Side-chain replacements in a minibinder directed at an N-acetyltransferase

The site on this N-acetyltransferase mixes aromatic and aliphatic side chains with many carboxylates, so a binder must cover nonpolar surface while leaving nearby charges paired or solvated. All structures and outcomes described here come from computation, and each statement about binding is a prediction rather than a measurement.

Target sequence: MYLRPILPLDRDPLAHLVRRIENFNTSEVDIALELIDEAVQKKDQSSYKIIVALEPEGEEERILGYICFGKTPMTEHTYDLYWIAVDPERRGRGVGNQLLKAMEESLRHNGGRTIRVETSSRETYDGTLEFYTNTGFIMVGRIPKFYQENDDLIILCKTL

Starting binder, 81 residues: MDFSSEDLKRNLYKALFDKSMREKEELSKKAEEAKKNGNKEEVKKAVEEFKKVLEKFKKLFPGSPAVAVFEKLYNEMKELL

The two are predicted to dock like this:
């Protein structure tokens, strides 16, 4: 498994991955692709950073997943983790954890101090909340019934 | 591990809002600098570029309270004209 910043050649494979995300509509795919295109086109000037996880497949590379993050607006050292997307056929290989570690290393080199992530209280069944707590995020806020009756907004942070 | 599509959807909205805020900031700086240099055409160009950002956001999220925020910001940028 190799981790690196996104390159222009990753755009189309990432588009195929995004279109396979369960229950994504065309508008949500378009938004995800817009952020991918900014990261590719603006490179070091992009406010959105993408790291891809890959493995060799013959003479080519296969994308296992990616992480999208960016500087939180109007802050000096805070970054939002927007999402981690892993190919459903490549689960159980620690891809999400490796992507997060790569993001953290990148942010340490660039003077980042705080990672913020927002998730739903209903993510217990998907293991998302457990993933963040097990990788060192701490819950700093919970807003009851923010989305709907049994669906709270949970805010977590990790200090680098 | 599987990351929820609902979290992804909500975070896409957040990410697009953040992107639009950054674009407003960049275009506002460009317009302010152009105004100081007397370059009225560049002020107009920056205002029109932000209008496109606003219209795109309205199309994707027509019921969002953020639309009113971006309309207010657009009107503030127009005052530079």
């Amino acid at each position: 498994m190799y981790l690196r910043p996104i390159l222009p050649l990753d755009r189309d494979p990432l588009a195929h991955l995004v279109r396979r995300i369960e229950n994504f509509n065309t508008s949500e795919v378009d938004i995800a692709l817009e952020l991918i295109d900014e990261a590719v086109q603006k490179k070091d000037q992009s406010s959105y950073k993408i790291i891809v996880a890959l493995e060799p497949e013959g003479e080519e590379e296969r994308i296992l997943g990616y992480i999208c993050f960016g500087k939180t607006p109007m802050t000096e050292h805070t970054y939002d983790l927007y999402w981690i997307a892993v190919d459903p056929e490549r689960r159980g290989r620690g891809v999400g954890n490796q992507l997060l570690k790569a993001m953290e290393e990148s942010l340490r080199h660039n003077g980042g101090r705080t990672i913020r992530v927002e998730t739903s209280s209903r993510e217990t069944y998907d293991g998302t909340l457990e993933f963040y707590t097990n990788t060192g995020f701490i819950m700093v806020g919970r807003i009851p019934k923010f989305y709907q009756e049994n669906d709270d907004l949970i805010i977590l942070c990790k200090t680098l | 591990m599987d990351f929820s599509s609902e979290d992804l959807k909500r975070n896409l909205y957040k990410a697009l809002f953040d992107k639009s805020m950054r674009e407003k900031e960049e275009l506002s700086k460009k317009a302010e600098e152009a105004k100081k240099n007397g370059n009225k055409e560049e002020v107009k160009k920056a205002v029109e570029e932000f209008k496109k950002v606003l219209e795109k956001f309205k199309k994707l999220f027509p019921g969002s309270p953020a639309v009113a925020v971006f309309e207010k910001l657009y009107n503030e940028m127009k005052e530079l004209l």

Replacements are always in the binder. Each round modifies the running best, initially the starting design.

1. In D2M+R10L+L60R, the original D2 and R10 form salt bridges with target R91 and D151, respectively, and L60 lies against target I31. The variant seems, in the model, to bind about as strongly as the running best, which stays. Both bridges disappear, but L10 retains contact with target Y147, the M2 backbone hydrogen-bonds to target T128, and R60 pairs with target E34. Gains may offset losses.

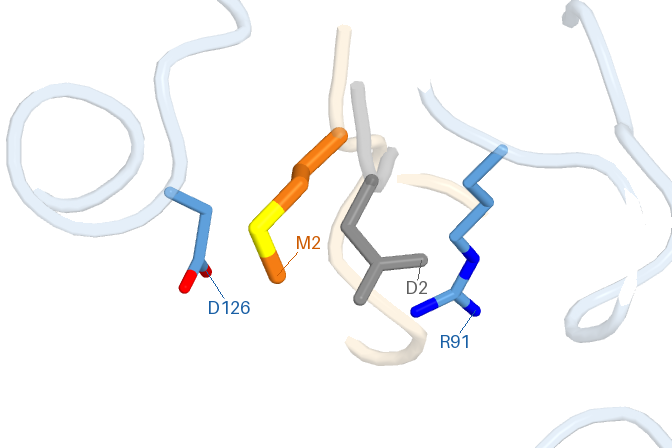
D2M near target R91 and D126, with the old side chain gray, the new one orange and target residues blue. The close-ups each come from a single predicted structure, whose polar contacts are dashed; the text counts only contacts that most of the models share.

2. F3Y+K9E+L12F+R22E alters F3, next to target I84, T128 and F131; K9, along target N23, F24 and E28; L12, among target F24, E28, I31, A32 and W83; and R22, hydrogen-bonded to target Y48 and K71. With these replacements, the binder likely ranks below the running best in predicted affinity. No reliable pose emerges. Repulsion between E9 and target E28, or crowding by F12, are plausible but unverified causes.

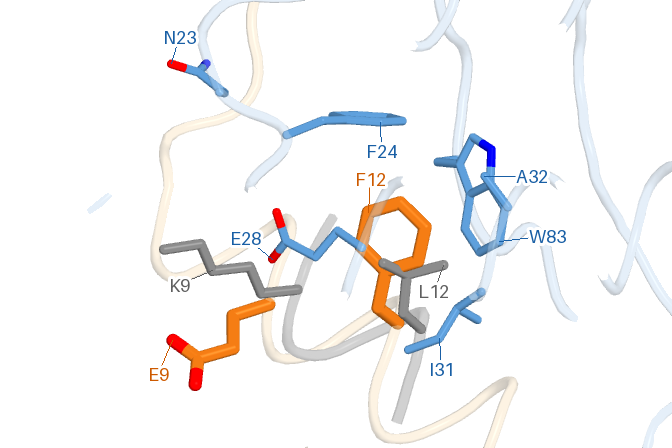
L12F and K9E with target F24, E28, I31 and W83.

3. Of the residues replaced in R10Q+S20D+M21E+K72V, only R10 steadily touches the target, at Y147 and D151. This sequence is predicted to bind more loosely than the running best. Its placement is uncertain, so contacts cannot explain the result, although a more negative binder may suit this acidic site poorly.

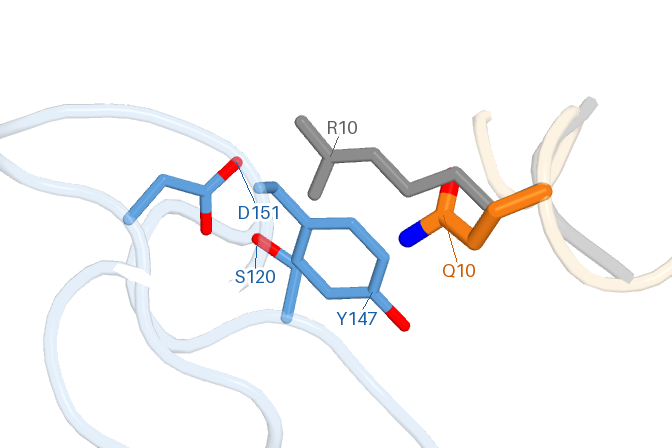
R10Q with target S120, Y147 and D151.

4. N11Q+S20G+M21D+K72V also changes just one contacting residue, N11, which touches target Y82 and hydrogen-bonds to its backbone. The computed reading is probably no real difference, and the starting design remains. Q11 meets target Y82 and W83 and bonds to the backbone of target E118, while binder K14 loses its salt bridge to that glutamate. The longer amide apparently trades one interaction for another.

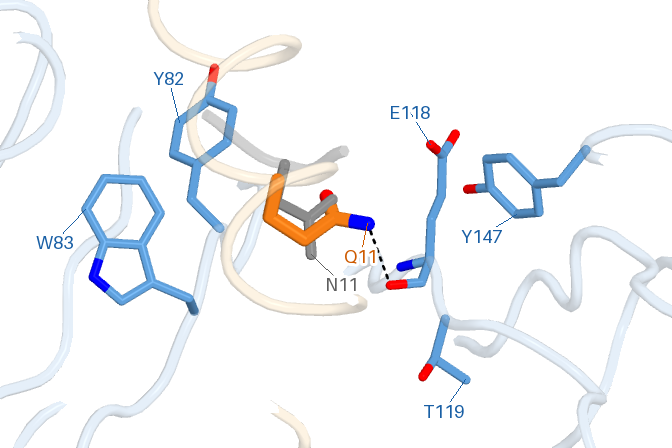
N11Q with target Y82, W83 and E118.

5. D7H+L16Y affects the binder's first helix, where D7 hydrogen-bonds to target T119 but sits near the like charge of target E123, and L16 touches target I31. The predicted effect on binding is to strengthen it, and both replacements are carried forward. H7 keeps the T119 bond, while Y16 keeps the I31 contact and adds a hydrogen bond to target E34. Relief of repulsion and the new hydroxyl could each contribute, but their effects are not separated.

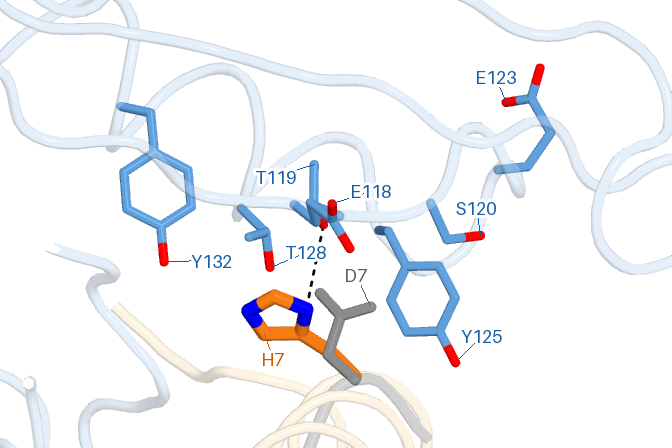
D7H with target E118, T119 and E123.

6. In E6Y+K9F+K56M+L60F, K9 and K56 initially form salt bridges with target E28 and E34, L60 grazes target S27 and I31, and E6 has no steady partner. The modelled binder appears to bind far less tightly than the running best. Y6 reaches target Y147, F9 meets target E28, and F60 covers target D30, I31 and E34, but both bridges are gone. Nonpolar contact probably compensates poorly for leaving these carboxylates without their countercharges.

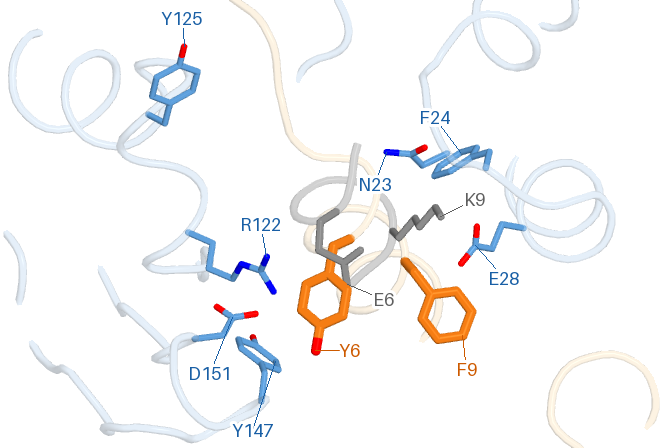
K9F and E6Y with target N23, F24, E28 and Y147.

7. L12F+A15E+Y16F+E26D changes L12 in its largely nonpolar pocket, A15 beside target Y48 and Y82, Y16 on target I31 and E34, and E26 at the edge of target K42. It seems from the prediction that this variant binds far less strongly than the running best. No dependable pose is obtained. F12 and E15 may overfill close-fitting positions, and F16 lacks the hydroxyl needed to bond to target E34.

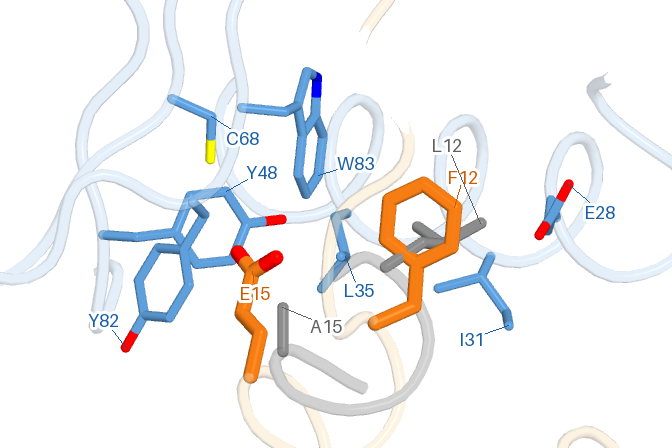
L12F and A15E with target I31, Y48, Y82 and W83.

8. L60V shortens a second-helix residue that only brushes target S27 and I31. With L60V, the binder likely ranks alongside the running best in predicted affinity, and the replacement is not adopted in this round. V60 rests against target I31, suggesting that either aliphatic side chain serves at this edge.

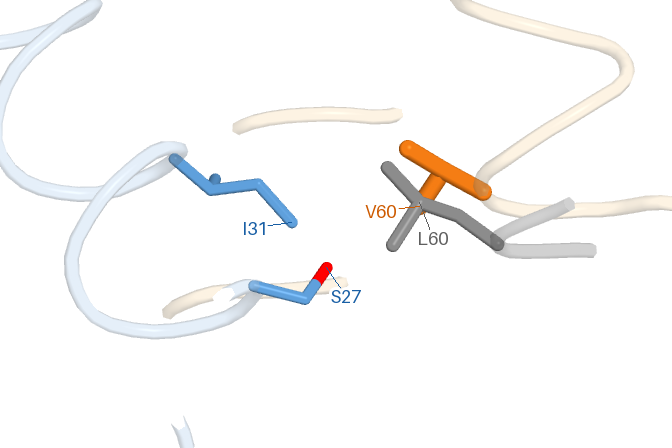
L60V with target S27 and I31.

9. M1Q+K19W+R22N replaces M1, on target F131; K19, which touches target L35 and Y48 and pairs with target E38; and R22, which touches target S47 and bonds to target Y48. This sequence is predicted to bind more tightly and becomes the running best. W19 lies against target L35 and hydrogen-bonds to E38, N22 contacts target S47 and P73 and bonds to the K71 backbone, and Q1 hardly engages. The indole may suit its mixed surroundings by offering both a nonpolar face and an NH donor, although no single replacement can be credited.

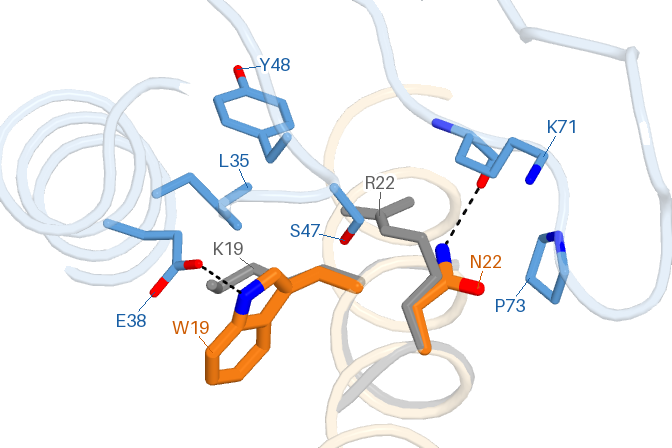
R22N and K19W with target L35, E38, S47 and K71, the old binder overlaid on the new pose.

10. In D18H+M21L+K56R+L60V, D18 initially bonds to target Y82 but lies near the like charge of target D80. M21 touches target P73, K56 pairs with target E34, and L60 meets target I31. The computed reading is a probable gain in affinity, and all four replacements are kept. H18 hydrogen-bonds to both target D80 and Y82, L21 and V60 preserve the earlier contacts, and R56 only skims target E34. Turning repulsion into a hydrogen bond at position 18 is a plausible explanation, though it is not tested alone.

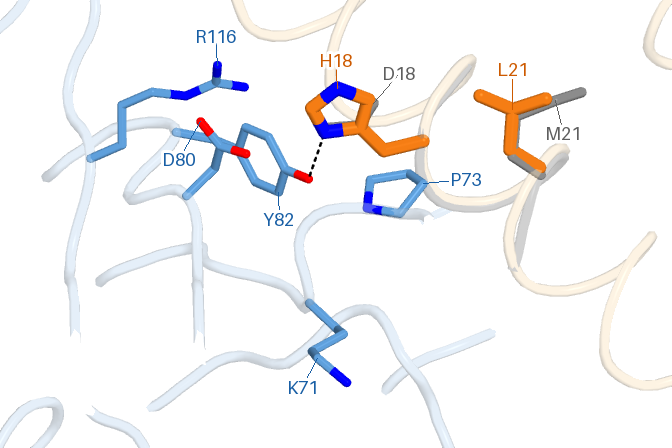
D18H and M21L with target P73, D80 and Y82.

11. F3V removes a ring from the binder's N-terminal loop, where F3 now has no steady target contact. Its predicted effect is to leave binding about as it is, and F3 stays. V3 makes only glancing contact with target I84, E123 and D126, so there is probably little to lose or gain in this pose.

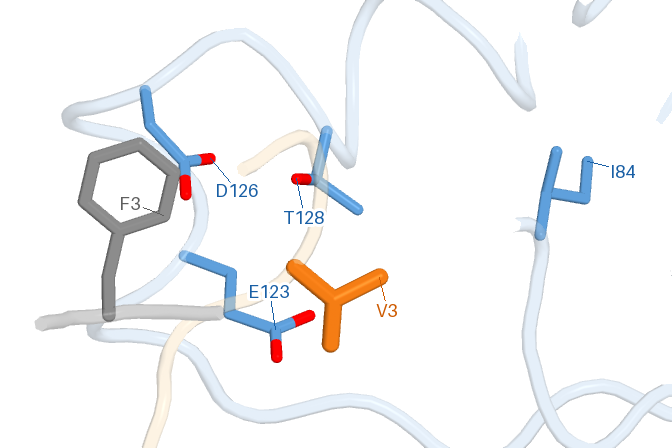
F3V with target I84, E123 and D126, the old binder overlaid on the new pose.

12. R56F replaces a second-helix arginine in marginal contact with target E34. With R56F, the modelled binder appears to bind less tightly than the running best. F56 settles on target I31 and E34, while binder Y16 loses its contact and hydrogen bond with that glutamate. The ring seems to displace a useful polar partner while also removing a favorable positive charge.

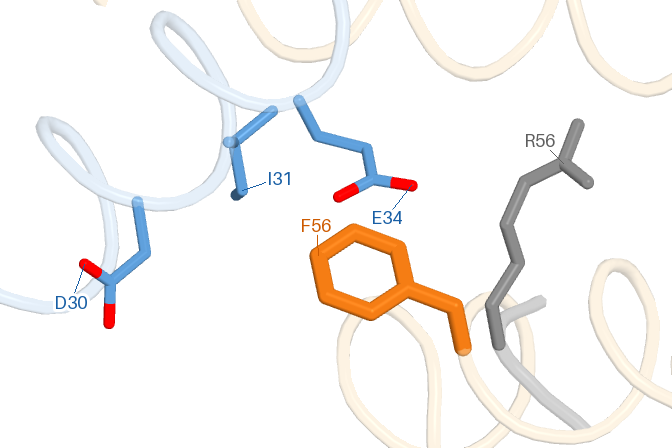
R56F with target D30, I31 and E34.

13. S5G+L12M changes S5, hydrogen-bonded to the backbone of target E22, and L12, seated among target F24, E28, I31 and A32. The variant seems, by prediction, to bind less strongly than the running best. M12 keeps those neighbors and reaches target W83, but G5 loses the hydrogen bond and the pose shifts, separating binder L8 from target F24. Glycine may loosen the start of the helix, or methionine may seat it differently.

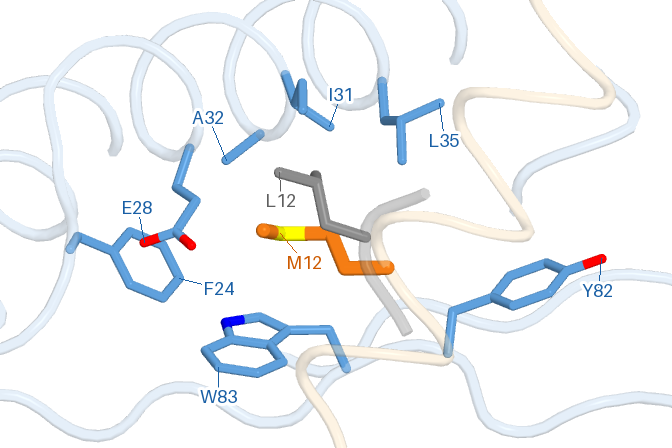
L12M with target F24, I31, A32 and W83.

14. F57M alters a second-helix residue with no steady target contact. With F57M, the binder likely ranks above the running best in predicted affinity, and the replacement is kept. M57 likewise has no steady partner on the target, but binder F3 now lies against target W83, E123 and T128. Local contacts do not explain the gain, which may arise indirectly through the binder's own packing.

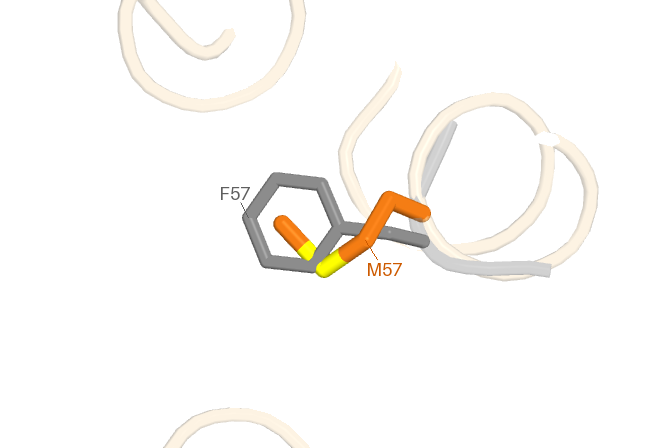
F57M, with no target residue close enough to be drawn.

15. L8F+L12V enlarges L8, which contacts target I21, F24 and W83, and shortens L12 in the adjoining pocket. This sequence is predicted to bind more loosely than the running best. F8 gains no partners, V12 no longer reaches target F24 or E28, and binder F3 leaves target W83 and T128. Extra bulk at one position apparently cannot make up for lost reach at the other.

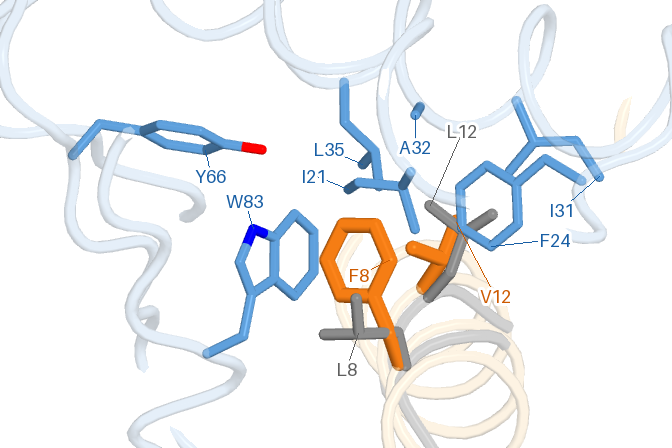
L12V and L8F with target I21, F24, I31 and W83.

16. F3Q+K9M+N11T replaces F3, now among target W83, T119, E123, T128 and Y132; K9, paired with target E28 and bonded to the target N23 backbone; and N11, bonded to the target Y82 backbone. The computed reading is a probable loss in affinity relative to the running best. Q3 scarcely reaches the target, while M9 and T11 retain some packing but none of those polar bonds. Any of these losses could contribute.

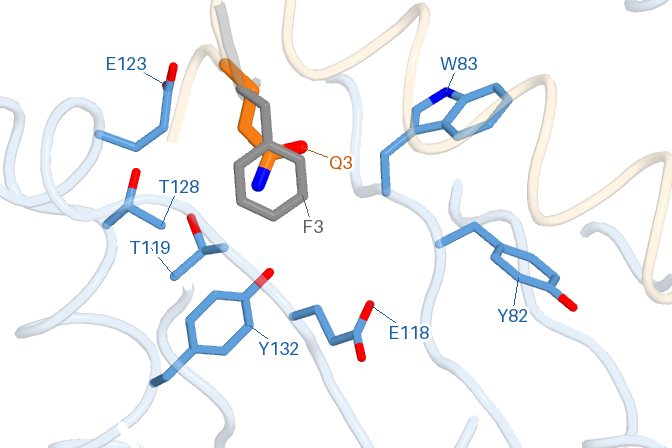
F3Q with target W83, E123, T128 and Y132.

The overall best is the design from round 14, which carries M1Q+D7H+L16Y+D18H+K19W+M21L+R22N+K56R+F57M+L60V and is predicted to bind far better than the start.

Final sequence: QDFSSEHLKRNLYKAYFHWSLNEKEELSKKAEEAKKNGNKEEVKKAVEEFKKVLERMKKVFPGSPAVAVFEKLYNEMKELL

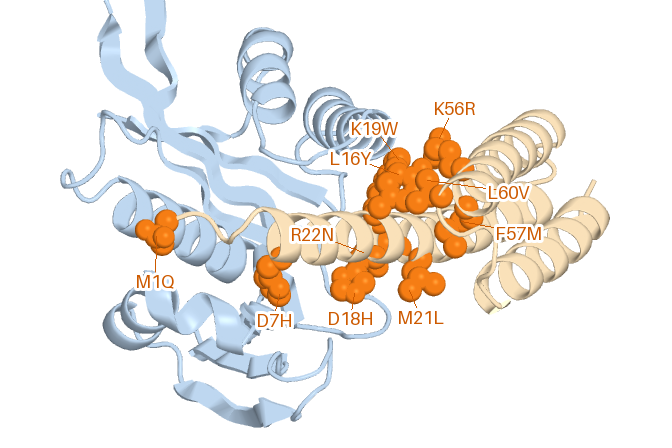
The final complex, with the target pale blue, the binder pale orange and side chains that differ from the start as orange spheres.

The predictions favor an interface carried by the binder's first helix. Its nonpolar center has L8 and L12 against target F24 and W83, with the small A15 against target Y48 and Y82. Around this center, K9, R10 and K14 pair with target carboxylates, and the amides N11 and N22 bond to the target backbone. The favored designs have histidine rather than aspartate at binder positions 7 and 18, near target E123 and D80. They also have aromatic hydrogen-bond donors at 16 and 19, which cover target I31 and L35 while bonding to target E34 and E38. Binder position 60 accepts leucine or valine, and the contribution of F3 appears to depend on the pose.

The predictions disfavor phenylalanine at binder position 56, beside target E34. Every variant that replaces L12 or K9 also fares worse, although always in combination with other changes. On balance, they favor keeping leucine's size and shape at the center, avoiding acidic side chains next to target carboxylates, and preserving the charged or hydrogen-bonding partners of those carboxylates when nonpolar surface is added.